# Substitutions in a minibinder against an isochorismatase-like protein

The target was an isochorismatase-like domain-containing protein from Actinomycetota.

Target sequence: MSTQQSALLVVDVQQGNTGEAWQRDAVIGRIRGLIDQAKSADVPVLWIQHEAGPFTPGSDAWQIAEEVRPADGETVIGKHYLDAFVETPLRKELDALGVKHLVICGAATDACIRSTTARAQIEGYDVTLVSDGHTTDEGPWPLPLPDGTEVPVGAQQMIAFTNFFVADTEYPGSTTKVVPASEVTF

Starting binder: PMMYQKNPTQEQLEFAMSFFERAIKLADKMLSDPDLSDEERAFYKRHRAKAKRYYEFAEKELEELLAQ

Co-folded model of the target and the binder:
């Protein structure tokens, strides 16, 4: 039986993408709880921080939410694409830590969470997506069908869809779990 | 959405502008309902303002790109 090293990824929990997010305080509270749990278990926590578009370094939108802000010396990885692995040292950092299992939480469900989770599965990590530990803008946002008809899509549809299809996706050689924060194990 | 990424193309910026323009129109449609509750009205006003900020951000980015 091999020993599995876990890491908690706290993805883009920033003022600009959580300020009007669905159930923001409850979700961020669960993320705070996961950070505390990981630290108690001596499990690495890595913060991902988006730095493109309106998330200009130093701006209010860019700031990590106060409730989950890393302490001095903790690992923060800046990114410029939705997928946290693209053009970042994330893979190298995880390799250096011997990490084989990623617990993923943060924002936004339909963007950085979706992209990063899919990439982690493809890269061969065992993945746990925290089903009630990610969120997105409340919406609704008008998404077009091919004929131009607009479908108003809100946060709950995005969260439900993402949880369902991540759970329905598993690649050879690794496992995927989608579980609430209360059921997460490191 | 697409303006979250590094070095957006003209096409991506134009897509974002069109998307947020449609979001503004959706909010205006909802706000035209005289039966909207005070809470719903406040929500759609905030939603509209957000869409407008993103539209203007993309518009500024496009102007800067085209000026190069």
């Amino acid at each position: 039986m091999s020993t599995q090293q876990s890491a908690l990824l706290v993805v883009d929990v920033q003022q600009g993408n959580t300020g009007e997010a669905w159930q923001r305080d409850a979700v961020i509270g669960r993320i705070r709880g996961l950070i505390d749990q990981a630290k108690s278990a001596d499990v690495p926590v890595l913060w991902i921080q988006h730095e493109a578009g309106p998330f200009t370094p130093g701006s209010d939108a860019w700031q990590i939410a106060e409730e989950v802000r890393p302490a001095d010396g903790e690992t923060v990885i800046g990114k410029h694409y939705l997928d946290a692995f693209v053009e970042t040292p994330l893979r190298k950092e995880l390799d250096a830590l011997g990490v084989k299992h990623l617990v993923i939480c943060g924002a936004a469900t339909d963007a950085c969470i979706r992209s990063t989770t899919a990439r982690a599965q493809i890269e061969g990590y065992d993945v746990t997506l925290v089903s009630d530990g990610h969120t997105t803008d409340e919406g609704p946002w008008p998404l077009p069908l091919p004929d131009g008809t607009e479908v108003p899509v809100g946060a709950q549809q995005m969260i439900a869809f993402t949880n369902f299809f991540v759970a329905d996706t598993e690649y050879p050689g690794s496992t995927t779990k989608v579980v609430p924060a209360s059921e997460v194990t490191f | 959405p697409m303006m979250y990424q590094k070095n957006p193309t003209q096409e991506q910026l134009e897509f974002a502008m069109s998307f947020f323009e449609r979001a503004i129109k959706l909010a205006d449609k909802m706000l035209s309902d005289p039966d909207l509750s005070d809470e719903e009205r406040a929500f759609y006003k905030r939603h509209r303002a957000k869409a407008k900020r993103y539209y203007e951000f993309a518009e500024k980015e496009l102007e800067e790109l085209l000026a190069q």

All structures and binding outcomes described here were computed by a predictive model, not measured.

1. With p.Met2Phe/p.Ala51Val/p.Tyr54Met, predicted affinity was much higher than for the starting binder. In the second helix, Ala51 had only grazed target Trp141, and Tyr54 target Gly16. Val51 and Met54 both settled against Trp141, as did the binder's Pro1, so better burial of that indole probably helped. Position 2 made no lasting contact either way. This mutant became the template.

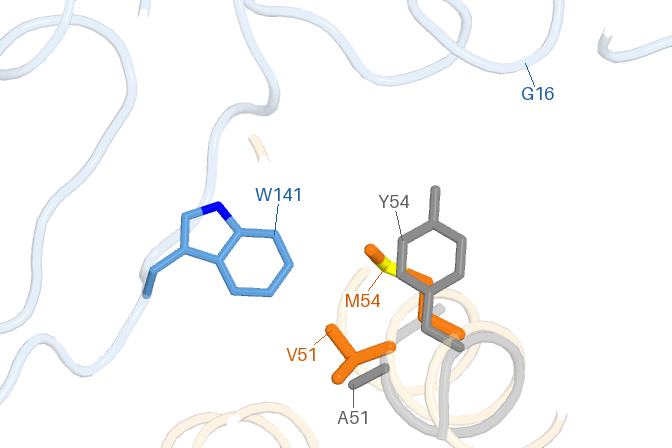
Binder p.Tyr54Met and p.Ala51Val near target Gly16 and Trp141, with old side chains gray, new ones orange and target residues blue. Here and below, any dashes link polar atoms that lie close in one sampled model; the text counts only contacts that most of the models share.

2. The mutant p.Phe19Tyr/p.Phe20Ala/p.Arg22Asn had much weaker predicted binding than the template. On the first helix, Tyr19 kept target Trp141 and Leu143 but lost Pro142, and Ala20 could not reach Trp141 as Phe20 had. Asn22 replaced a salt bridge to target Glu150 with a hydrogen bond. Thinner hydrophobic cover around Trp141 was a likely cost.

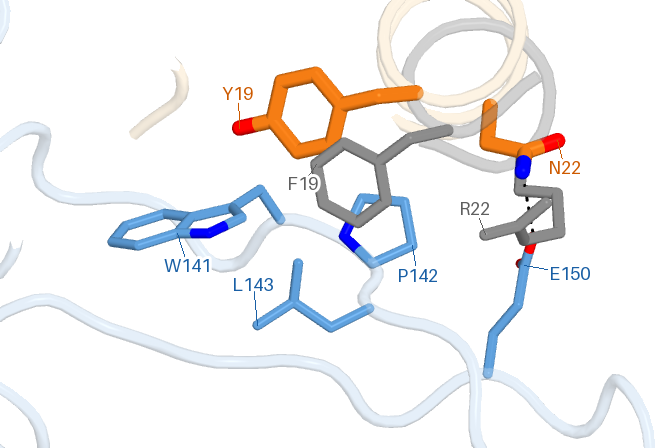
Binder p.Phe19Tyr and p.Arg22Asn with target Trp141, Pro142, Leu143 and Glu150.

3. Predicted affinity was far lower for p.Pro1Met/p.Phe57Glu, and the binder shifted on the target. Met1 retained proline's contact with target Trp141 but not Met158. Phe57 had rested on the target's Gly53 and Pro54, which offer no charged partner, and Glu57 left them. The binder's Met3 also lost target His50, Leu82 and Cys112.

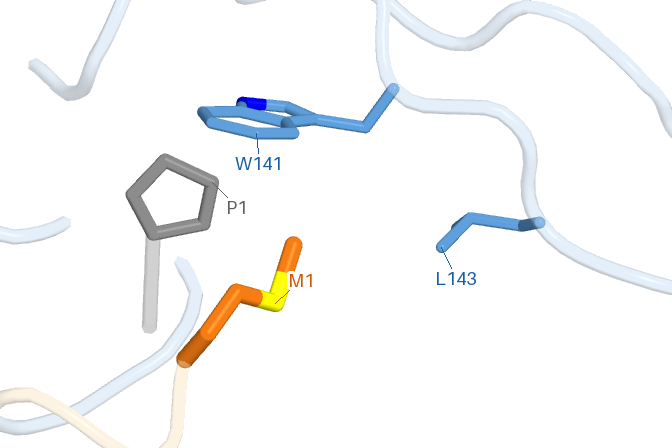
Binder p.Pro1Met near target Trp141 and Leu143, with the old binder laid onto the new pose.

4. The substitutions p.Met3Ala/p.Arg22Glu/p.Phe57Met made predicted binding much weaker. Met3, in the N-terminal loop, had lain against target His50, Leu82 and Cys112, whereas Ala3 only skimmed the nearby target loop. Glu22 put like charges together where arginine had paired with target Glu150, and Met57 held target Pro54 but not Gly53. Any of these could have contributed.

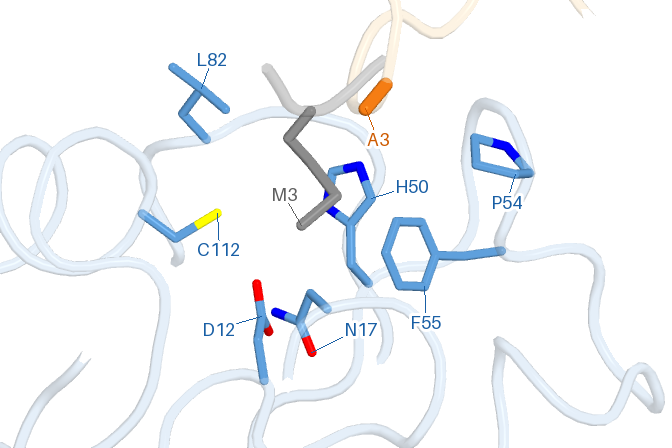
Binder p.Met3Ala among target residues including His50, Leu82 and Cys112.

5. For p.Lys6Arg/p.Lys50Ile, predicted affinity was again far lower. Arg6 still touched target His80, but lost lysine's backbone hydrogen bond to it, the Tyr81 contact and the salt bridge to Glu87. Ile50 gave up a salt bridge to target Asp137 and left a nonpolar group beside target Glu20, probably a poor match for this acidic patch.

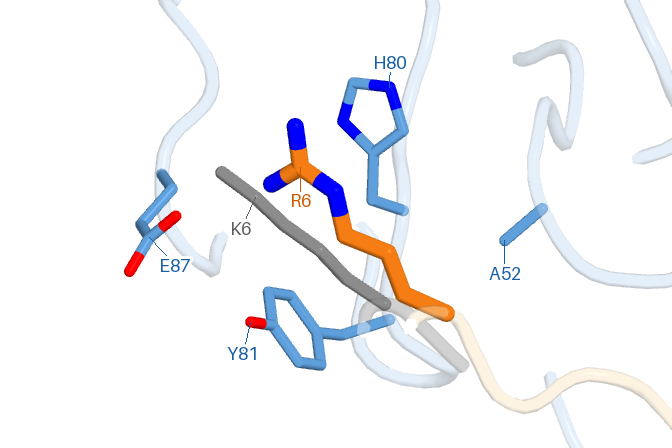
Binder p.Lys6Arg with target Ala52, His80, Tyr81 and Glu87.

6. Predicted binding was stronger with p.Lys25Glu/p.Phe43Val. Neither residue at position 25 engaged the target, and Val43 touched target Glu138 as Phe43 had, so their own contacts did not explain the gain. A small resettling may have helped, since binder Leu26 reached target Trp141 and binder Arg53 formed a salt bridge with target Glu20. Both substitutions entered the template.

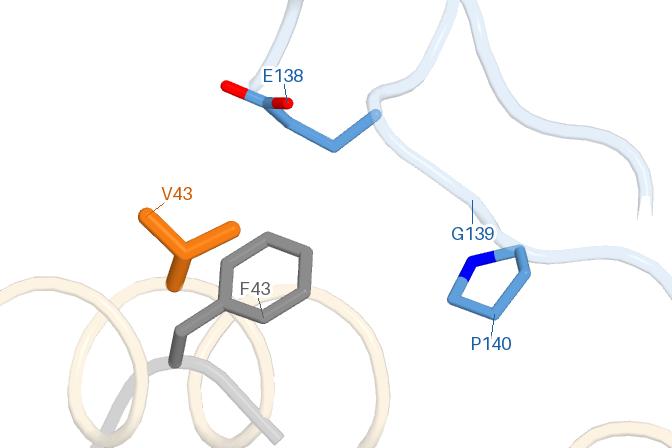
Binder p.Phe43Val beside target Glu138, Gly139 and Pro140.

7. The combination p.Gln5Leu/p.Met30Ile/p.Asp35Asn/p.Lys45Glu gave higher predicted affinity. Gln5 had contacted target Tyr81 and Leu82, whereas Leu5 made a main-chain hydrogen bond with target Gly53. Next door, binder Tyr4 gained a hydrogen bond to target Asn17, although binder Lys6 lost its bond to target His80. Ile30 lay against target Pro140, which Met30 had only brushed, while positions 35 and 45 stayed off the interface. The reseated loop and added nonpolar contact were both plausible causes, and all four substitutions were carried forward.

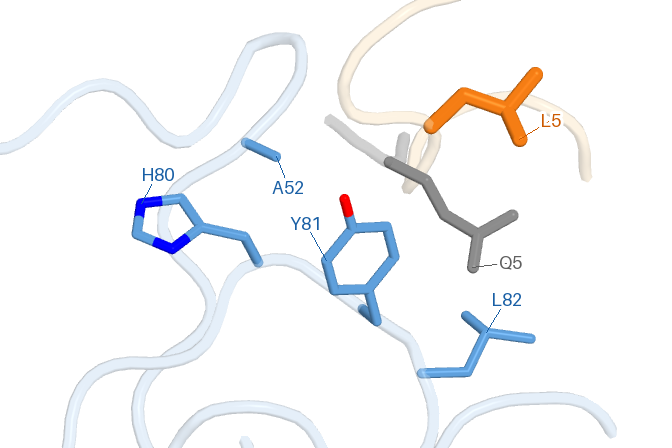
Binder p.Gln5Leu near target Ala52, His80, Tyr81 and Leu82.

8. With p.Met3Ala/p.Tyr4Val/p.Phe20His/p.Ala23Ile, predicted binding was far weaker, and the binder could not be placed reliably enough to read new contacts. In the template, Met3 had touched target Pro54, and Tyr4 had nestled among target His50, Phe55, Leu82, Ala111 and Cys112. Phe20 and Ala23 had both met target Trp141. Both regions may have been disrupted at once.

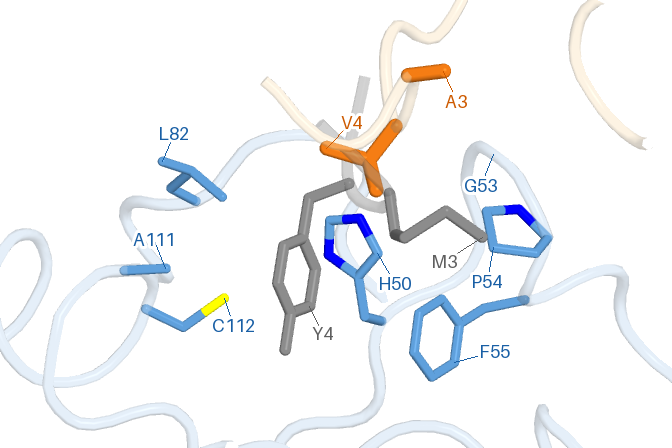
Binder p.Tyr4Val and p.Met3Ala with target residues including His50, Pro54, Phe55 and Leu82.

9. Predicted affinity was lower for p.Pro1Ile/p.Tyr4Ser. Ile1 preserved the contact with target Trp141. Ser4 kept the backbone hydrogen bond to target His50 but lost the ring's packing and the bond to target Asn17, suggesting that this pocket needed a large side chain. Binder Leu5 also let go of target Gly53.

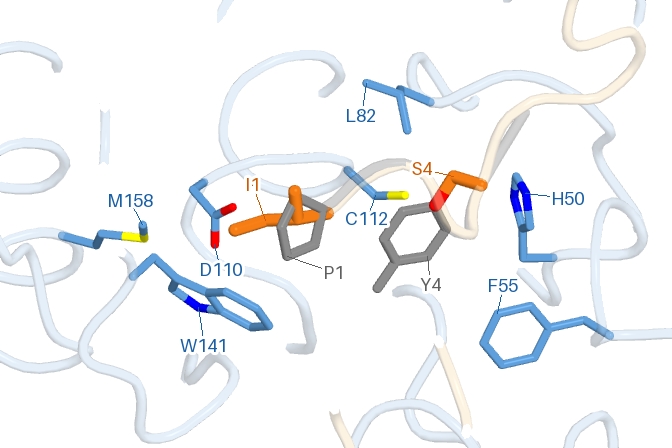
Binder p.Tyr4Ser and p.Pro1Ile with target residues including His50, Phe55, Leu82 and Trp141.

10. The pair p.Pro1Tyr/p.Phe57Val also weakened predicted binding. Tyr1 came away from target Trp141, and Val57, presumably too short, no longer reached target Gly53 and Pro54. The two losses could not be weighed separately.

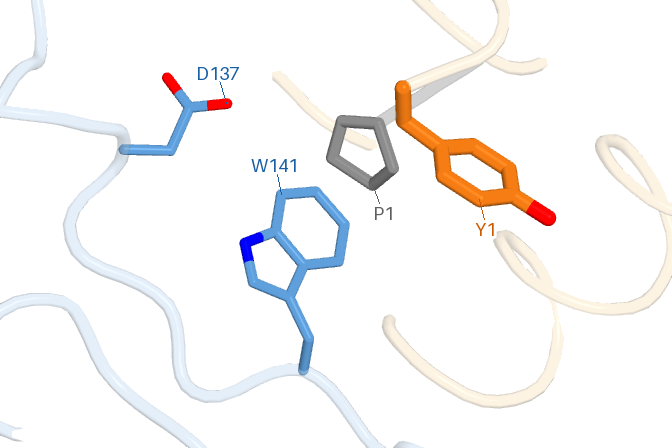
Binder p.Pro1Tyr near target Asp137 and Trp141.

11. Predicted affinity dropped sharply with p.Phe20Lys/p.Arg53Lys. Lys20 abandoned target Trp141, as expected of a charged, flexible chain replacing a ring. Lys53 lost arginine's salt bridge to target Glu20, but binder Arg46 formed one instead, which made the missing ring the likelier cause.

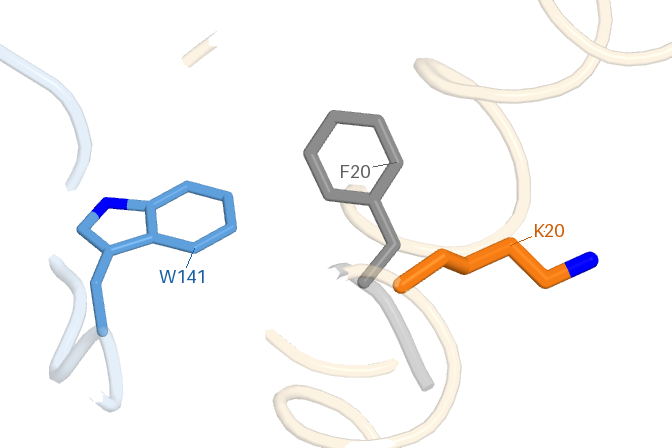
Binder p.Phe20Lys beside target Trp141.

12. For p.Pro1Phe/p.Glu25Arg/p.Met54Lys/p.Phe57Glu, predicted binding was much weaker. Phe1 kept target Trp141 and added Met158, and position 25 remained out of contact. Lys54 still touched Trp141 but brought a charge into its nonpolar surroundings, while Glu57 again left target Gly53 and Pro54. These charges may have outweighed any added packing.

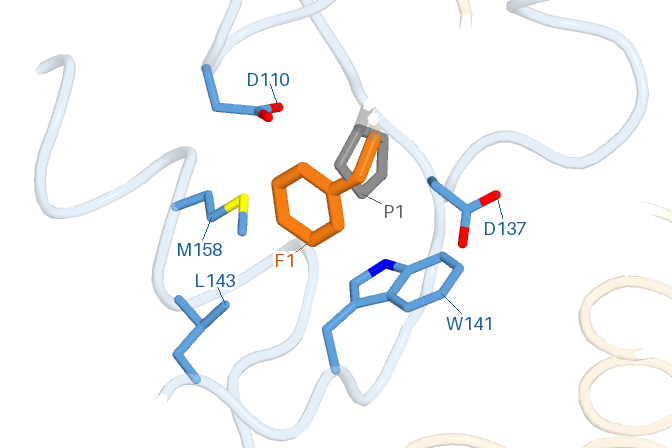
Binder p.Pro1Phe with target Asp110, Asp137, Trp141, Leu143 and Met158.

13. The mutant p.His47Arg/p.Phe57Leu showed far lower predicted affinity. His47 had lain against target Gly139 and Trp141. Arg47 hydrogen-bonded to the Gly139 backbone and reached target Glu138, but left the indole, as did binder Pro1 and Phe20. Leu57 scarcely reached target Pro54. The new polar contact apparently did not repay the lost packing.

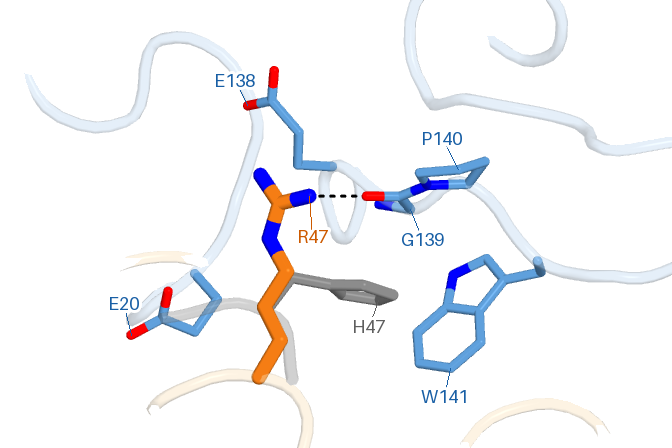
Binder p.His47Arg with target Glu20 and the loop from Glu138 to Trp141.

14. Predicted affinity was essentially unchanged by p.Arg22Val/p.Val43Ala/p.Phe57Trp, and the template was retained. Trp57 covered target Gly53 and Pro54 as phenylalanine had, consistent with a flat ring suiting that surface. Ala43 still touched target Glu138. Val22 traded the salt bridge with target Glu150 for contact with Pro142, so that ion pair seemed replaceable.

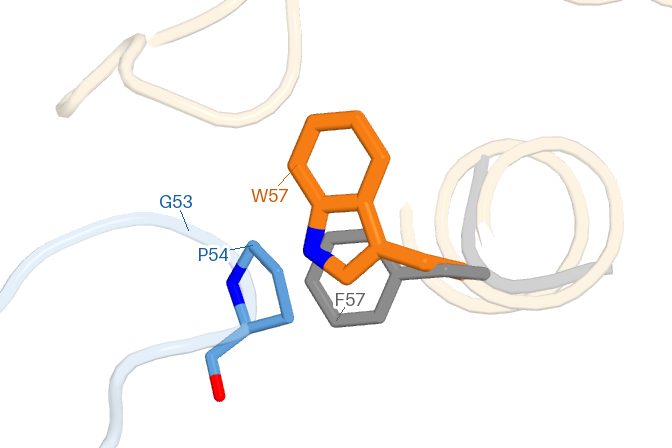
Binder p.Phe57Trp with target Gly53 and Pro54.

15. With p.Leu5Phe/p.Ala23Leu, predicted binding became far weaker. Phe5 preserved the main-chain bond to target Gly53, and Leu23 touched target Trp141 and Pro142 as alanine had. However, binder Phe20 and Met54 both lost Trp141, suggesting that the bulk at position 23 pushed the indole away from them.

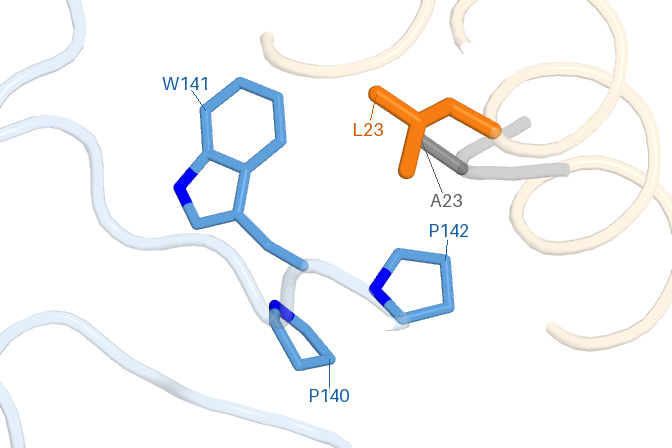
Binder p.Ala23Leu against target Pro140, Trp141 and Pro142.

16. Predicted affinity was much lower for p.Lys6Ala/p.Ala23Met/p.Val43Asn. Ala6 kept little of lysine's contact with target Ala52, His80 and Tyr81, and Asn43 left target Glu138. Met23 still met target Trp141 and Pro142, but binder Phe20, His47 and Val51 lost the indole, again pointing to crowding.

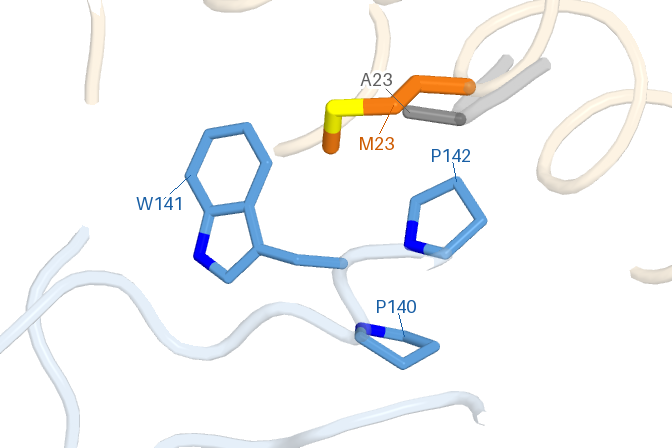
Binder p.Ala23Met against target Pro140, Trp141 and Pro142.

The best design was mutant 7, which also carried the substitutions of mutants 1 and 6. Its interface was modelled with confidence, and its predicted binding was far stronger than the starting binder's.

Final binder: PFMYLKNPTQEQLEFAMSFFERAIELADKILSDPNLSDEERAVYERHRAKVKRMYEFAEKELEELLAQ

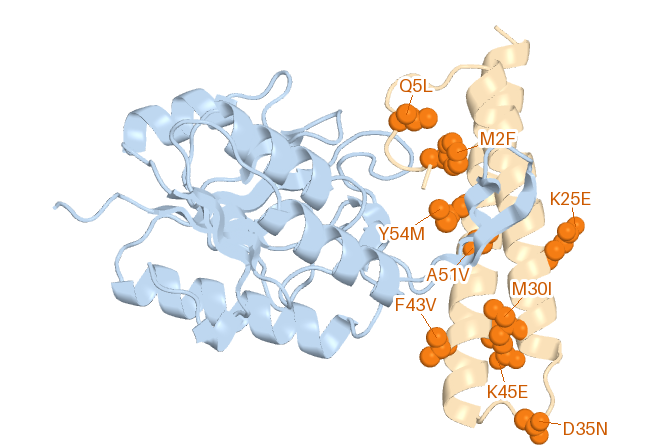
The final complex, with the target pale blue, the binder pale orange and side chains that differ from the start as orange spheres.

No substitution was tested alone, so the lessons are inferences. Above all, the predictions favored a snug, largely nonpolar enclosure for target Trp141, built from binder Pro1, Phe19, Phe20, His47, Val51 and Met54, with a small alanine at position 23. Binder Leu26 and Ile30 extended the packing to target Pro140.

Elsewhere, they favored binder Tyr4 in the pocket by target His50 and Phe55, supported by Met3, Lys6 and the Leu5 main chain, and an aromatic ring at binder position 57 over target Gly53 and Pro54. Basic side chains at binder positions 50 and 53 suited target Asp137 and Glu20, while positions 22 and 43 allowed some latitude.

The binder changes to avoid, by these predictions, were bulk at position 23, loss of the phenyl ring at 20, small residues at 3 and 4, a nonaromatic residue at 57, and new charges around the target's Trp141.